User: The target is a FeoC-like transcriptional regulator from Clostridium: MLKKVLLFIKENGIFSDKGISEGLNLSLDLVKELKAQLIRMGYLEKDIEEKCKCSCAGCSKGCSGSIKNFTTWKITNKGLSLIK
The starting nanobody is: QVQLVESGGGLVQAGGSLRLSCAASGYTSSIVAMGWFRQAPGKEREGVAAMSLKTDFILYADSVKGRFTISRDKGKNTVYLQMDSLKPEDTATYYCAANSLSGSYTFSIQWGQGTQVTVSS

A model of the two together, with the target as the first chain:
Amino acid sequence: MLKKVLLFIKENGIFSDKGISEGLNLSLDLVKELKAQLIRMGYLEKDIEEKCKCSCAGCSKGCSGSIKNFTTWKITNKGLSLIK
Amino acid sequence: QVQLVESGGGLVQAGGSLRLSCAASGYTSSIVAMGWFRQAPGKEREGVAAMSLKTDFILYADSVKGRFTISRDKGKNTVYLQMDSLKPEDTATYYCAANSLSGSYTFSIQWGQGTQVTVSS
Repeated sequence: MLKKVLLFIKENGIFSDKGISEGLNLSLDLVKELKAQLIRMGYLEKDIEEKCKCSCAGCSKGCSGSIKNFTTWKITNKGLSLIK
Repeated sequence: QVQLVESGGGLVQAGGSLRLSCAASGYTSSIVAMGWFRQAPGKEREGVAAMSLKTDFILYADSVKGRFTISRDKGKNTVYLQMDSLKPEDTATYYCAANSLSGSYTFSIQWGQGTQVTVSS
């Protein structure tokens, strides 16, 4: 199950719970748990850039016009071994 | 680096149609998926439609299914969002997004500047 989810992400570039749920025919609750397991077990890493997490002191520099949480994901070497 | 340029937004009456375009330029060979998100004032940004450029898998939000159609030009790095039967609830800033995969298997999301869609009753 974990292997199928990780392979889907790698091949489609789609991380949303709804996308994985529809693509693999899994419930949303199961997809949320499987993604959490992939992260917990070290197959997938989440890197969140907090560019739009502004305090009052920082809001003058970067958040206007770009209301974004930048999320990057990495498939680890352990994760790549799982799906080979 | 990838740059995204949205176009096609505007003002339209309820029941009308608009077609959004998103042209990608730069290092486009790294793009594996493209999609559309929207954000209305006072609301969180939500996914509208997405497609894999590798497998042509397509995903829609339930609220737009049957009314909106995502598509692309196979030989170009351009995706489209055909929006039919528009409702005032569809009023939002629409953002194009591209998900790129590096050689180190890092996915990063690039966002366009957004285009306003306003649906009057």
How does it sit?

Model: Every structure and binding change here is computed from modelled interfaces, not measured. With each chain numbered sequentially, the binder's CDR2 lays Phe57 against target Phe8, Ile14 and the helix around Gly19, with Leu59 alongside. Binder Thr55 hydrogen-bonds to target Asn12. In CDR3, Tyr105 and Phe107 pair their backbones with target Ile75 and Trp73.

User: Do S52N, S104R and Y105F help or harm binding?

Model: They harm predicted binding severely. Binder Ser52 originally rests on target Asn12, and Tyr105 on target Lys10 and Leu80. The variant cannot be placed reliably, so the cause is unclear. The starting design remains our reference, the best so far.

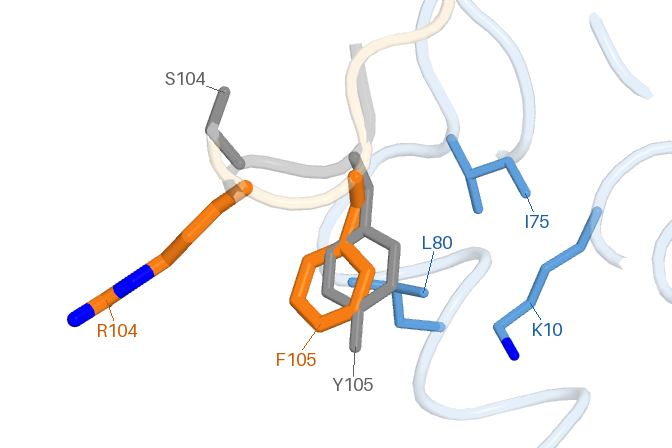
Y105F and S104R near target Lys10, Ile75 and Leu80, with old side chains gray, new ones orange and target residues blue. These views use one predicted model apiece and draw its polar contacts as dashes; some don't hold up in repeat predictions, and the text doesn't count them.

User: Are A33F, Y105S and F107H tolerated?

Model: No, predicted affinity falls, and the binding position becomes uncertain. Binder Phe107 normally nestles among target Ile9, Phe15 and Ile75, where histidine may be too polar. A ring replacing binder Ala33 could also crowd target Gly13.

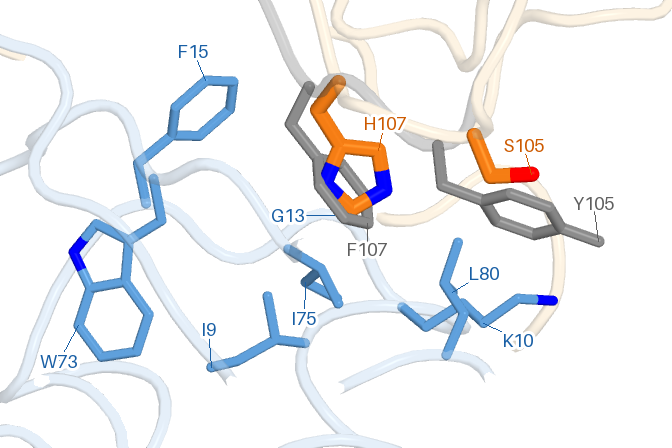
F107H and Y105S with target Ile9, Phe15, Ile75 and Leu80.

User: Do T55G, F57E and L101I favour binding?

Model: They strongly disfavour it in the model, leaving no dependable arrangement. Glycine cannot supply threonine's side-chain hydrogen bond to target Asn12, and glutamate would bring negative charge toward target Glu22. Either could contribute.

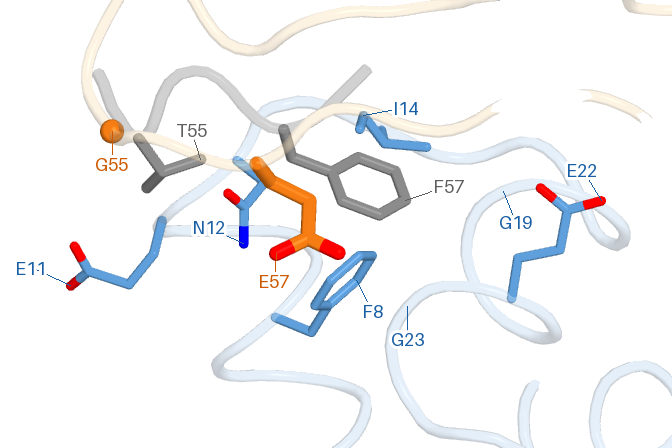
F57E and T55G with target Phe8, Asn12 and Glu22.

User: Do L101I and T106I help or harm?

Model: Neither, really, as predicted. Binder Ile106 leans on target Lys74, Ile101 makes no lasting contact, and binder Lys65 loses its salt bridge to target Glu22. Gains and losses may cancel, and the reference stands.

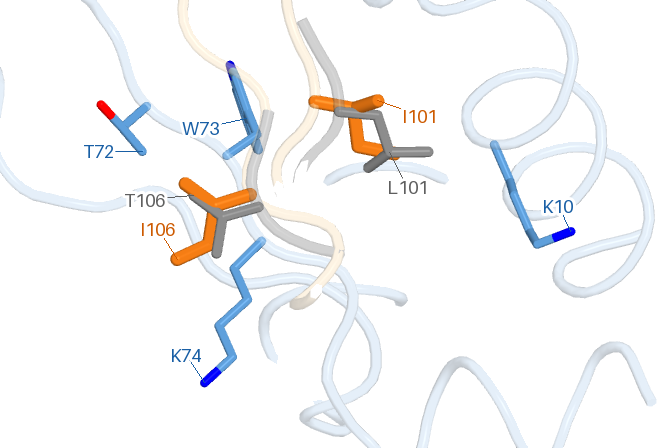
T106I and L101I with target Lys10, Thr72 and Lys74.

User: Does affinity survive S52R, L59M and Y105S?

Model: No, computed affinity drops sharply. Arginine may be too large for serine's place against target Asn12, and Y105S removes a ring from target Leu80. Without a trustworthy structure, these remain guesses.

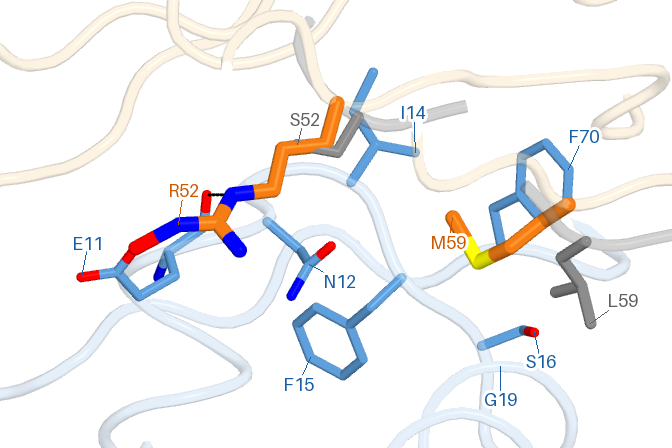
L59M and S52R with target Asn12, Ile14 and Gly19.

User: Is binding favoured by I58P, T106G and S108G?

Model: It is predicted to be disfavoured, with no settled placement. The original residues have little contact with the target, so proline and the flexible glycines may instead disturb the binder's backbone.

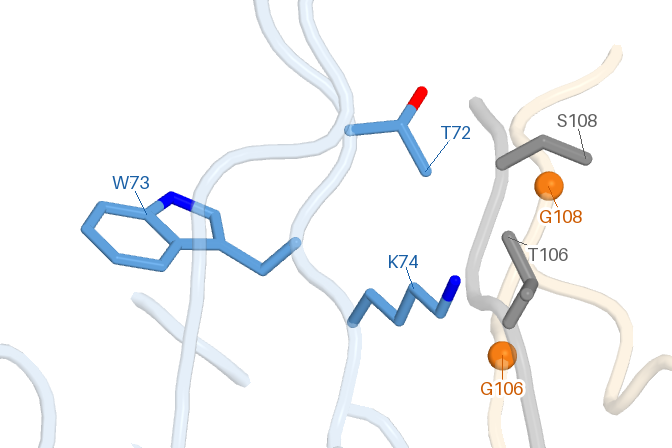
T106G and S108G with target Thr72, Trp73 and Lys74.

User: Tell me plainly whether F57I and S104R help.

Model: They do great harm to modelled binding. Binder Ser104 only grazes the target, while Phe57 spans target Phe8, Ile14 and Gly23. Branched isoleucine may fit that surface poorly, but the new contacts are unresolved and the arginine could share the blame.

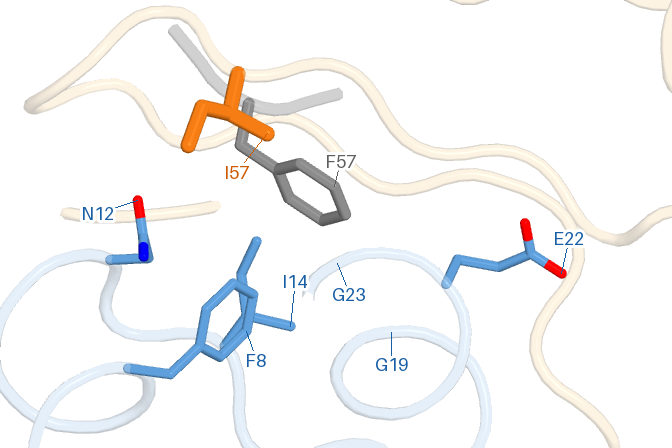
F57I with target Phe8, Ile14, Gly19 and Gly23.

User: Are L59F and T106R tolerated?

Model: Yes, and predicted affinity even improves. Binder Phe59 keeps leucine's contacts with target Lys18 and Gly19, trading Glu22 for Ile14 and Ser16. Where threonine hardly reached the target, Arg106 forms a salt bridge with target Asp47 and rests on Thr72. Broader packing and charge pairing may both contribute. This becomes the reference.

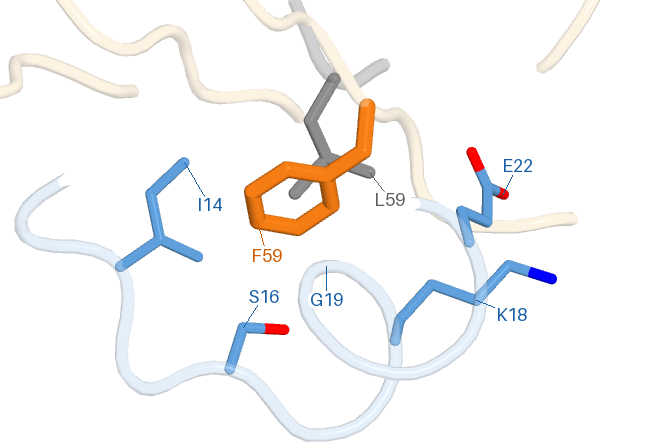
L59F with target Ile14, Ser16, Lys18 and Gly19.

User: Do S29D and Y105G favour or disfavour binding?

Model: They do neither in the prediction, so neither is kept. Binder position 29 stays out of contact. Gly105 loses the ring's packing against target Lys74 and Leu80 but retains the backbone hydrogen bond to Ile75, suggesting the ring is dispensable here.

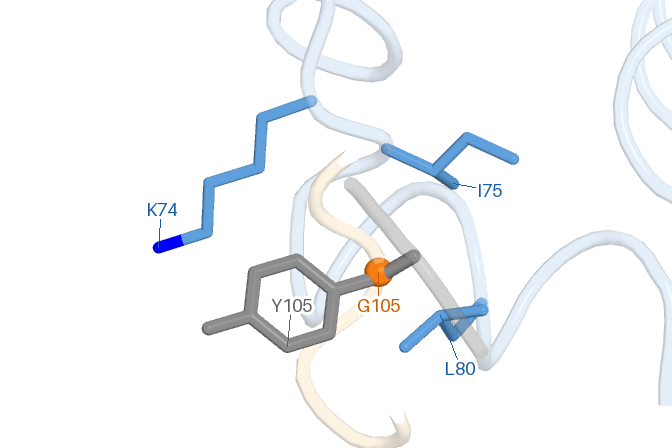
Y105G with target Lys74, Ile75 and Leu80.

User: Do T55L, F57Y and L101K help or harm?

Model: They harm expected binding badly, and no reliable fit emerges. Leucine lacks threonine's hydroxyl for target Asn12, tyrosine adds one to a possibly snug site, and lysine might repel target Lys10. This trial cannot separate those effects.

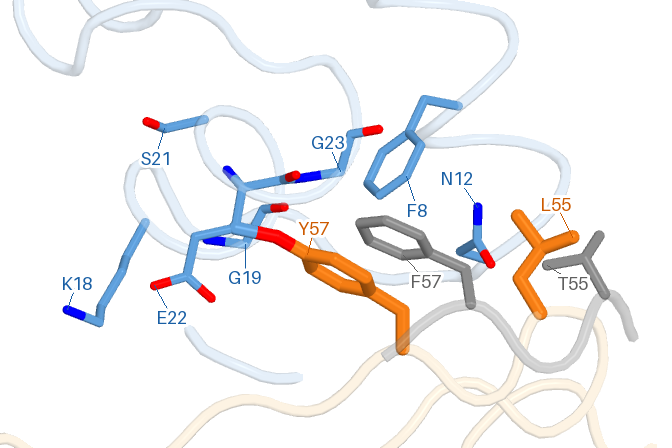
F57Y and T55L with target Phe8, Asn12 and Glu22.

User: Can the binder take V32A and K54R without losing affinity?

Model: Yes, predicted affinity is essentially unchanged. Alanine, like valine, only brushes target Asn12 and Gly13. Binder Arg54 gains a hydrogen bond to the backbone of target Lys10, while binder Ala33 leaves target Gly13. The reference stays.

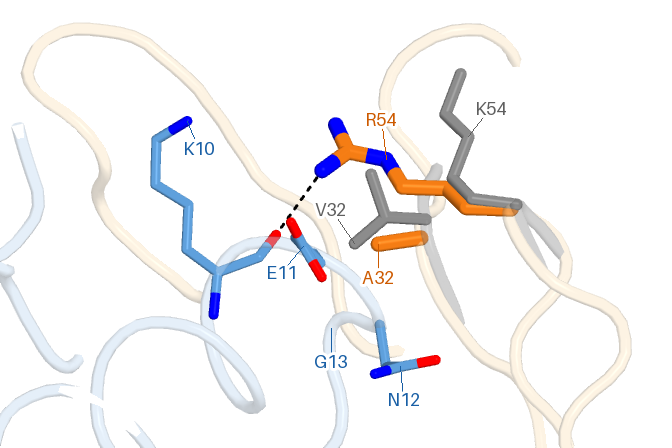
V32A and K54R with target Lys10, Asn12 and Gly13.

User: Comment on whether K54R, F57L and F59P favour binding.

Model: They disfavour it in the model. Binder Leu57 keeps only target Phe8 from the ring's broad footprint, and Pro59 loses target Ser16 and Lys18 while gaining Glu22. Since K54R appeared harmless in the previous trial, replacing the aromatic rings is the likelier cause.

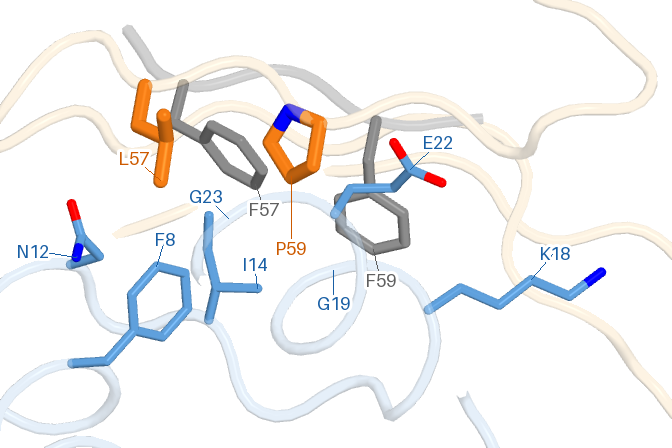
F57L and F59P with target Phe8, Ile14, Lys18 and Glu22.

User: Are S52F, Y105M and R106N helpful or harmful?

Model: Very harmful to predicted binding, with the binder's position left undetermined. Phenylalanine may not fit where serine hydrogen-bonds to the backbone of target Asn12, and neutral asparagine cannot preserve the salt bridge to target Asp47.

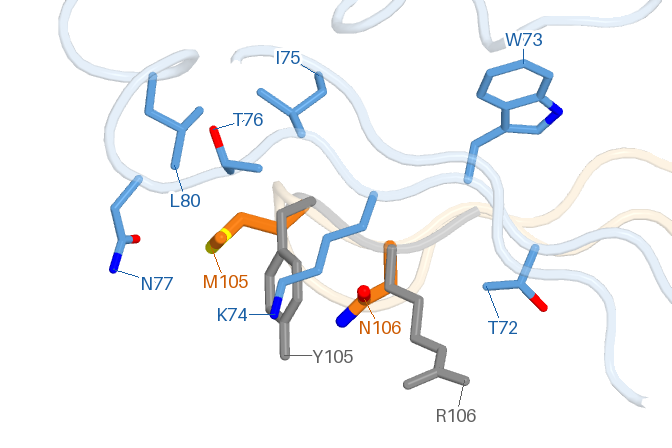
Y105M and R106N with target Thr72, Lys74 and Leu80.

User: Are F107Y and S108R tolerated?

Model: Yes, computed affinity rises, making this the reference. Binder Tyr107 retains target Phe15, Ile75 and the backbone pairing with Trp73, but gives up Ile9, Lys10 and Gly13. Arg108 touches target Phe70, as serine did. These contacts hardly explain the gain, though new ones nearby might: binder Ile109 meets target Phe15, and binder Gln110 meets target Phe70.

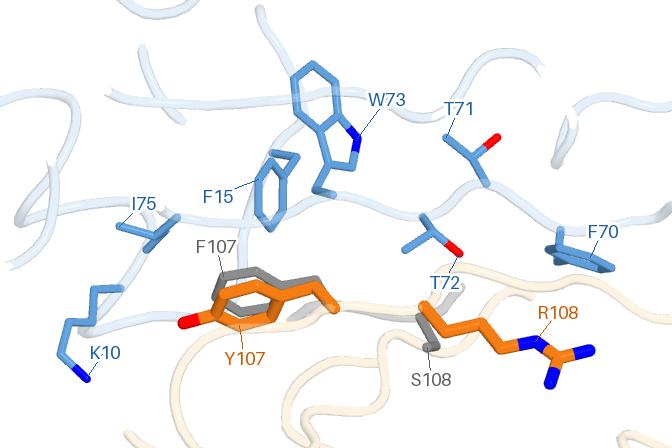
F107Y and S108R with target Phe15, Phe70, Trp73 and Ile75.

User: Do T55D, S104D and I109V favour binding?

Model: They are predicted to disfavour it heavily. Binder Asp104 gains a salt bridge to target Lys74, but Asp55 loses threonine's hydrogen bond and packing with target Asn12, and the shorter Val109 no longer reaches target Phe15. The losses apparently outweigh the new charge pair.

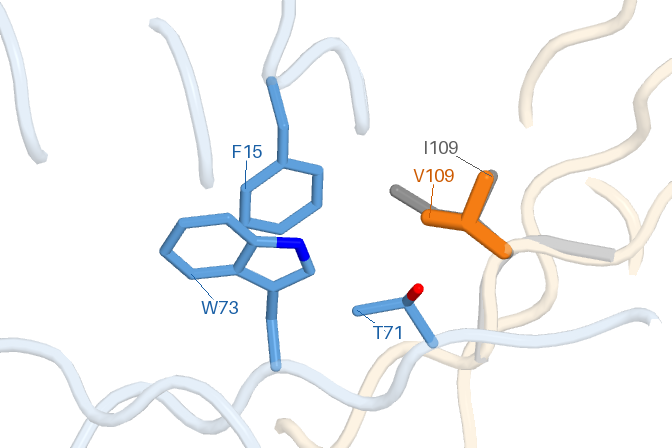
I109V with target Phe15, Thr71 and Trp73.

User: Do V32A, K54R and Y105G help or harm?

Model: They help modelled binding and are carried forward. Binder Arg54 holds the backbone of target Lys10, as lysine does in the outgoing reference, and Ala32 stays peripheral. Gly105 largely lets go of target Lys74, Ile75 and Leu80, while binder Phe57 regains target Ile14. The contacts offer no clear explanation. These substitutions appeared in neutral trials earlier, so their combination or background may matter.

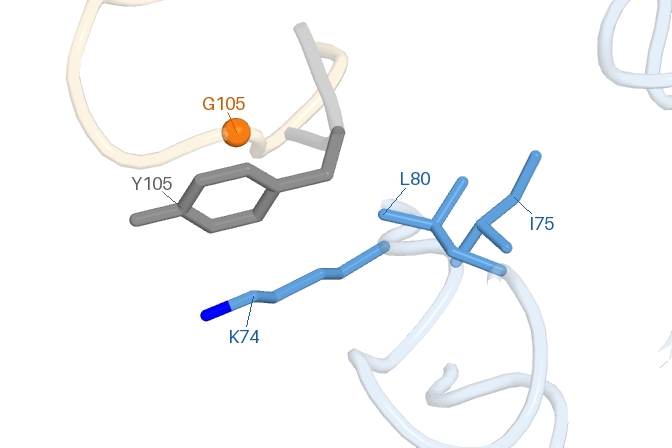
Y105G with target Lys74, Ile75 and Leu80.

User: Does affinity hold with F59Y, S100T and G103R?

Model: Yes, it is predicted to improve, giving a new reference. Binder Tyr59 preserves ring packing, adds target Glu22 and hydrogen-bonds to target Ser16, plausibly through its hydroxyl. Binder Arg108 also gains a salt bridge to target Glu49. Thr100 and Arg103 make no persistent target contact but could help shape CDR3.

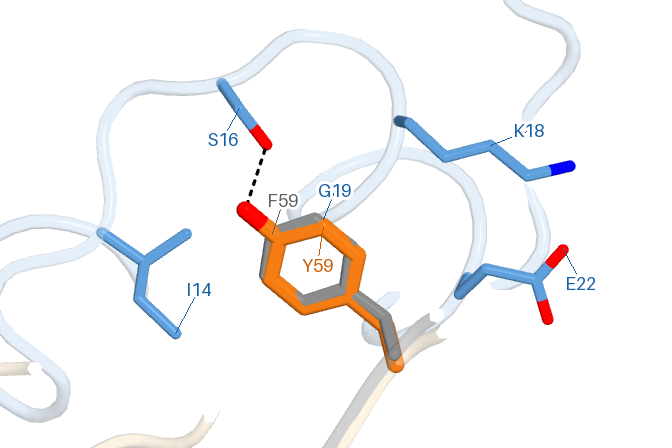
F59Y with target Ile14, Ser16, Lys18 and Glu22.

User: Do S52G, Y59W and Y107W favour or disfavour binding?

Model: They greatly disfavour predicted binding. Both tryptophans still lie against the target, but binder Trp59 loses the hydrogen bond to target Ser16, and Gly52 loses the one to the backbone of target Asn12. Larger rings seemingly cannot make up for those polar contacts.

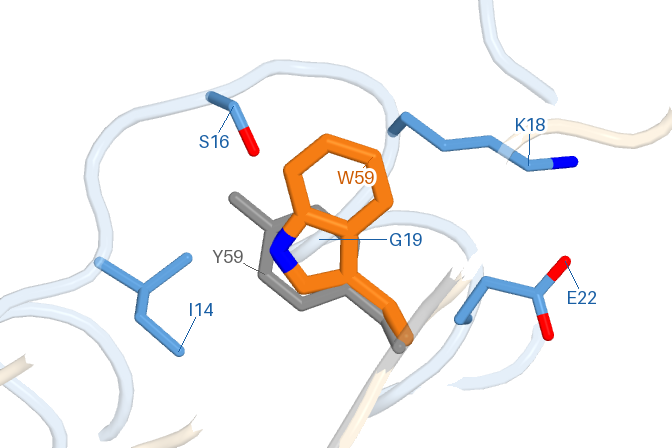
Y59W with target Ile14, Ser16, Lys18 and Glu22.

User: Which design is best overall?

Model: The reference that gained F59Y, S100T and G103R: QVQLVESGGGLVQAGGSLRLSCAASGYTSSIAAMGWFRQAPGKEREGVAAMSLRTDFIYYADSVKGRFTISRDKGKNTVYLQMDSLKPEDTATYYCAANTLSRSGRYRIQWGQGTQVTVSS
It carries V32A, K54R, L59Y, S100T, G103R, Y105G, T106R, F107Y and S108R. Its interface is confidently modelled, and its predicted binding is far better than the starting design's.

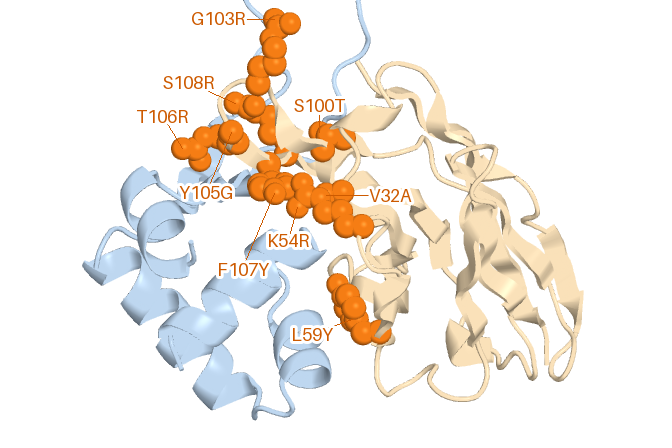
The final complex, with the target pale blue, the binder pale orange and side chains that differ from the start as orange spheres.

User: What does this target want from a binder?

Model: In CDR2, the predictions favour small hydroxyl-bearing residues, Ser52 and Thr55, around target Asn12. They also favour aromatic rings against the helix around target Gly19: Phe57 for broad packing, and Tyr59 for packing plus a hydrogen bond to target Ser16.

In CDR3, they favour Tyr107 against target Phe15, its backbone paired with target Trp73. Flanking arginines at 106 and 108 reach the target's acidic strand, at Glu45 and Glu49 in the final model. Binder position 105 can do without a ring.

Because the substitutions come in groups, individual preferences are inferences. The predictions argue against replacing binder Ser52, Thr55 or Phe57, since every trial doing so fares worse. They also give no support to proline in CDR2, glycines at 106 and 108, or tryptophans at 59 and 107.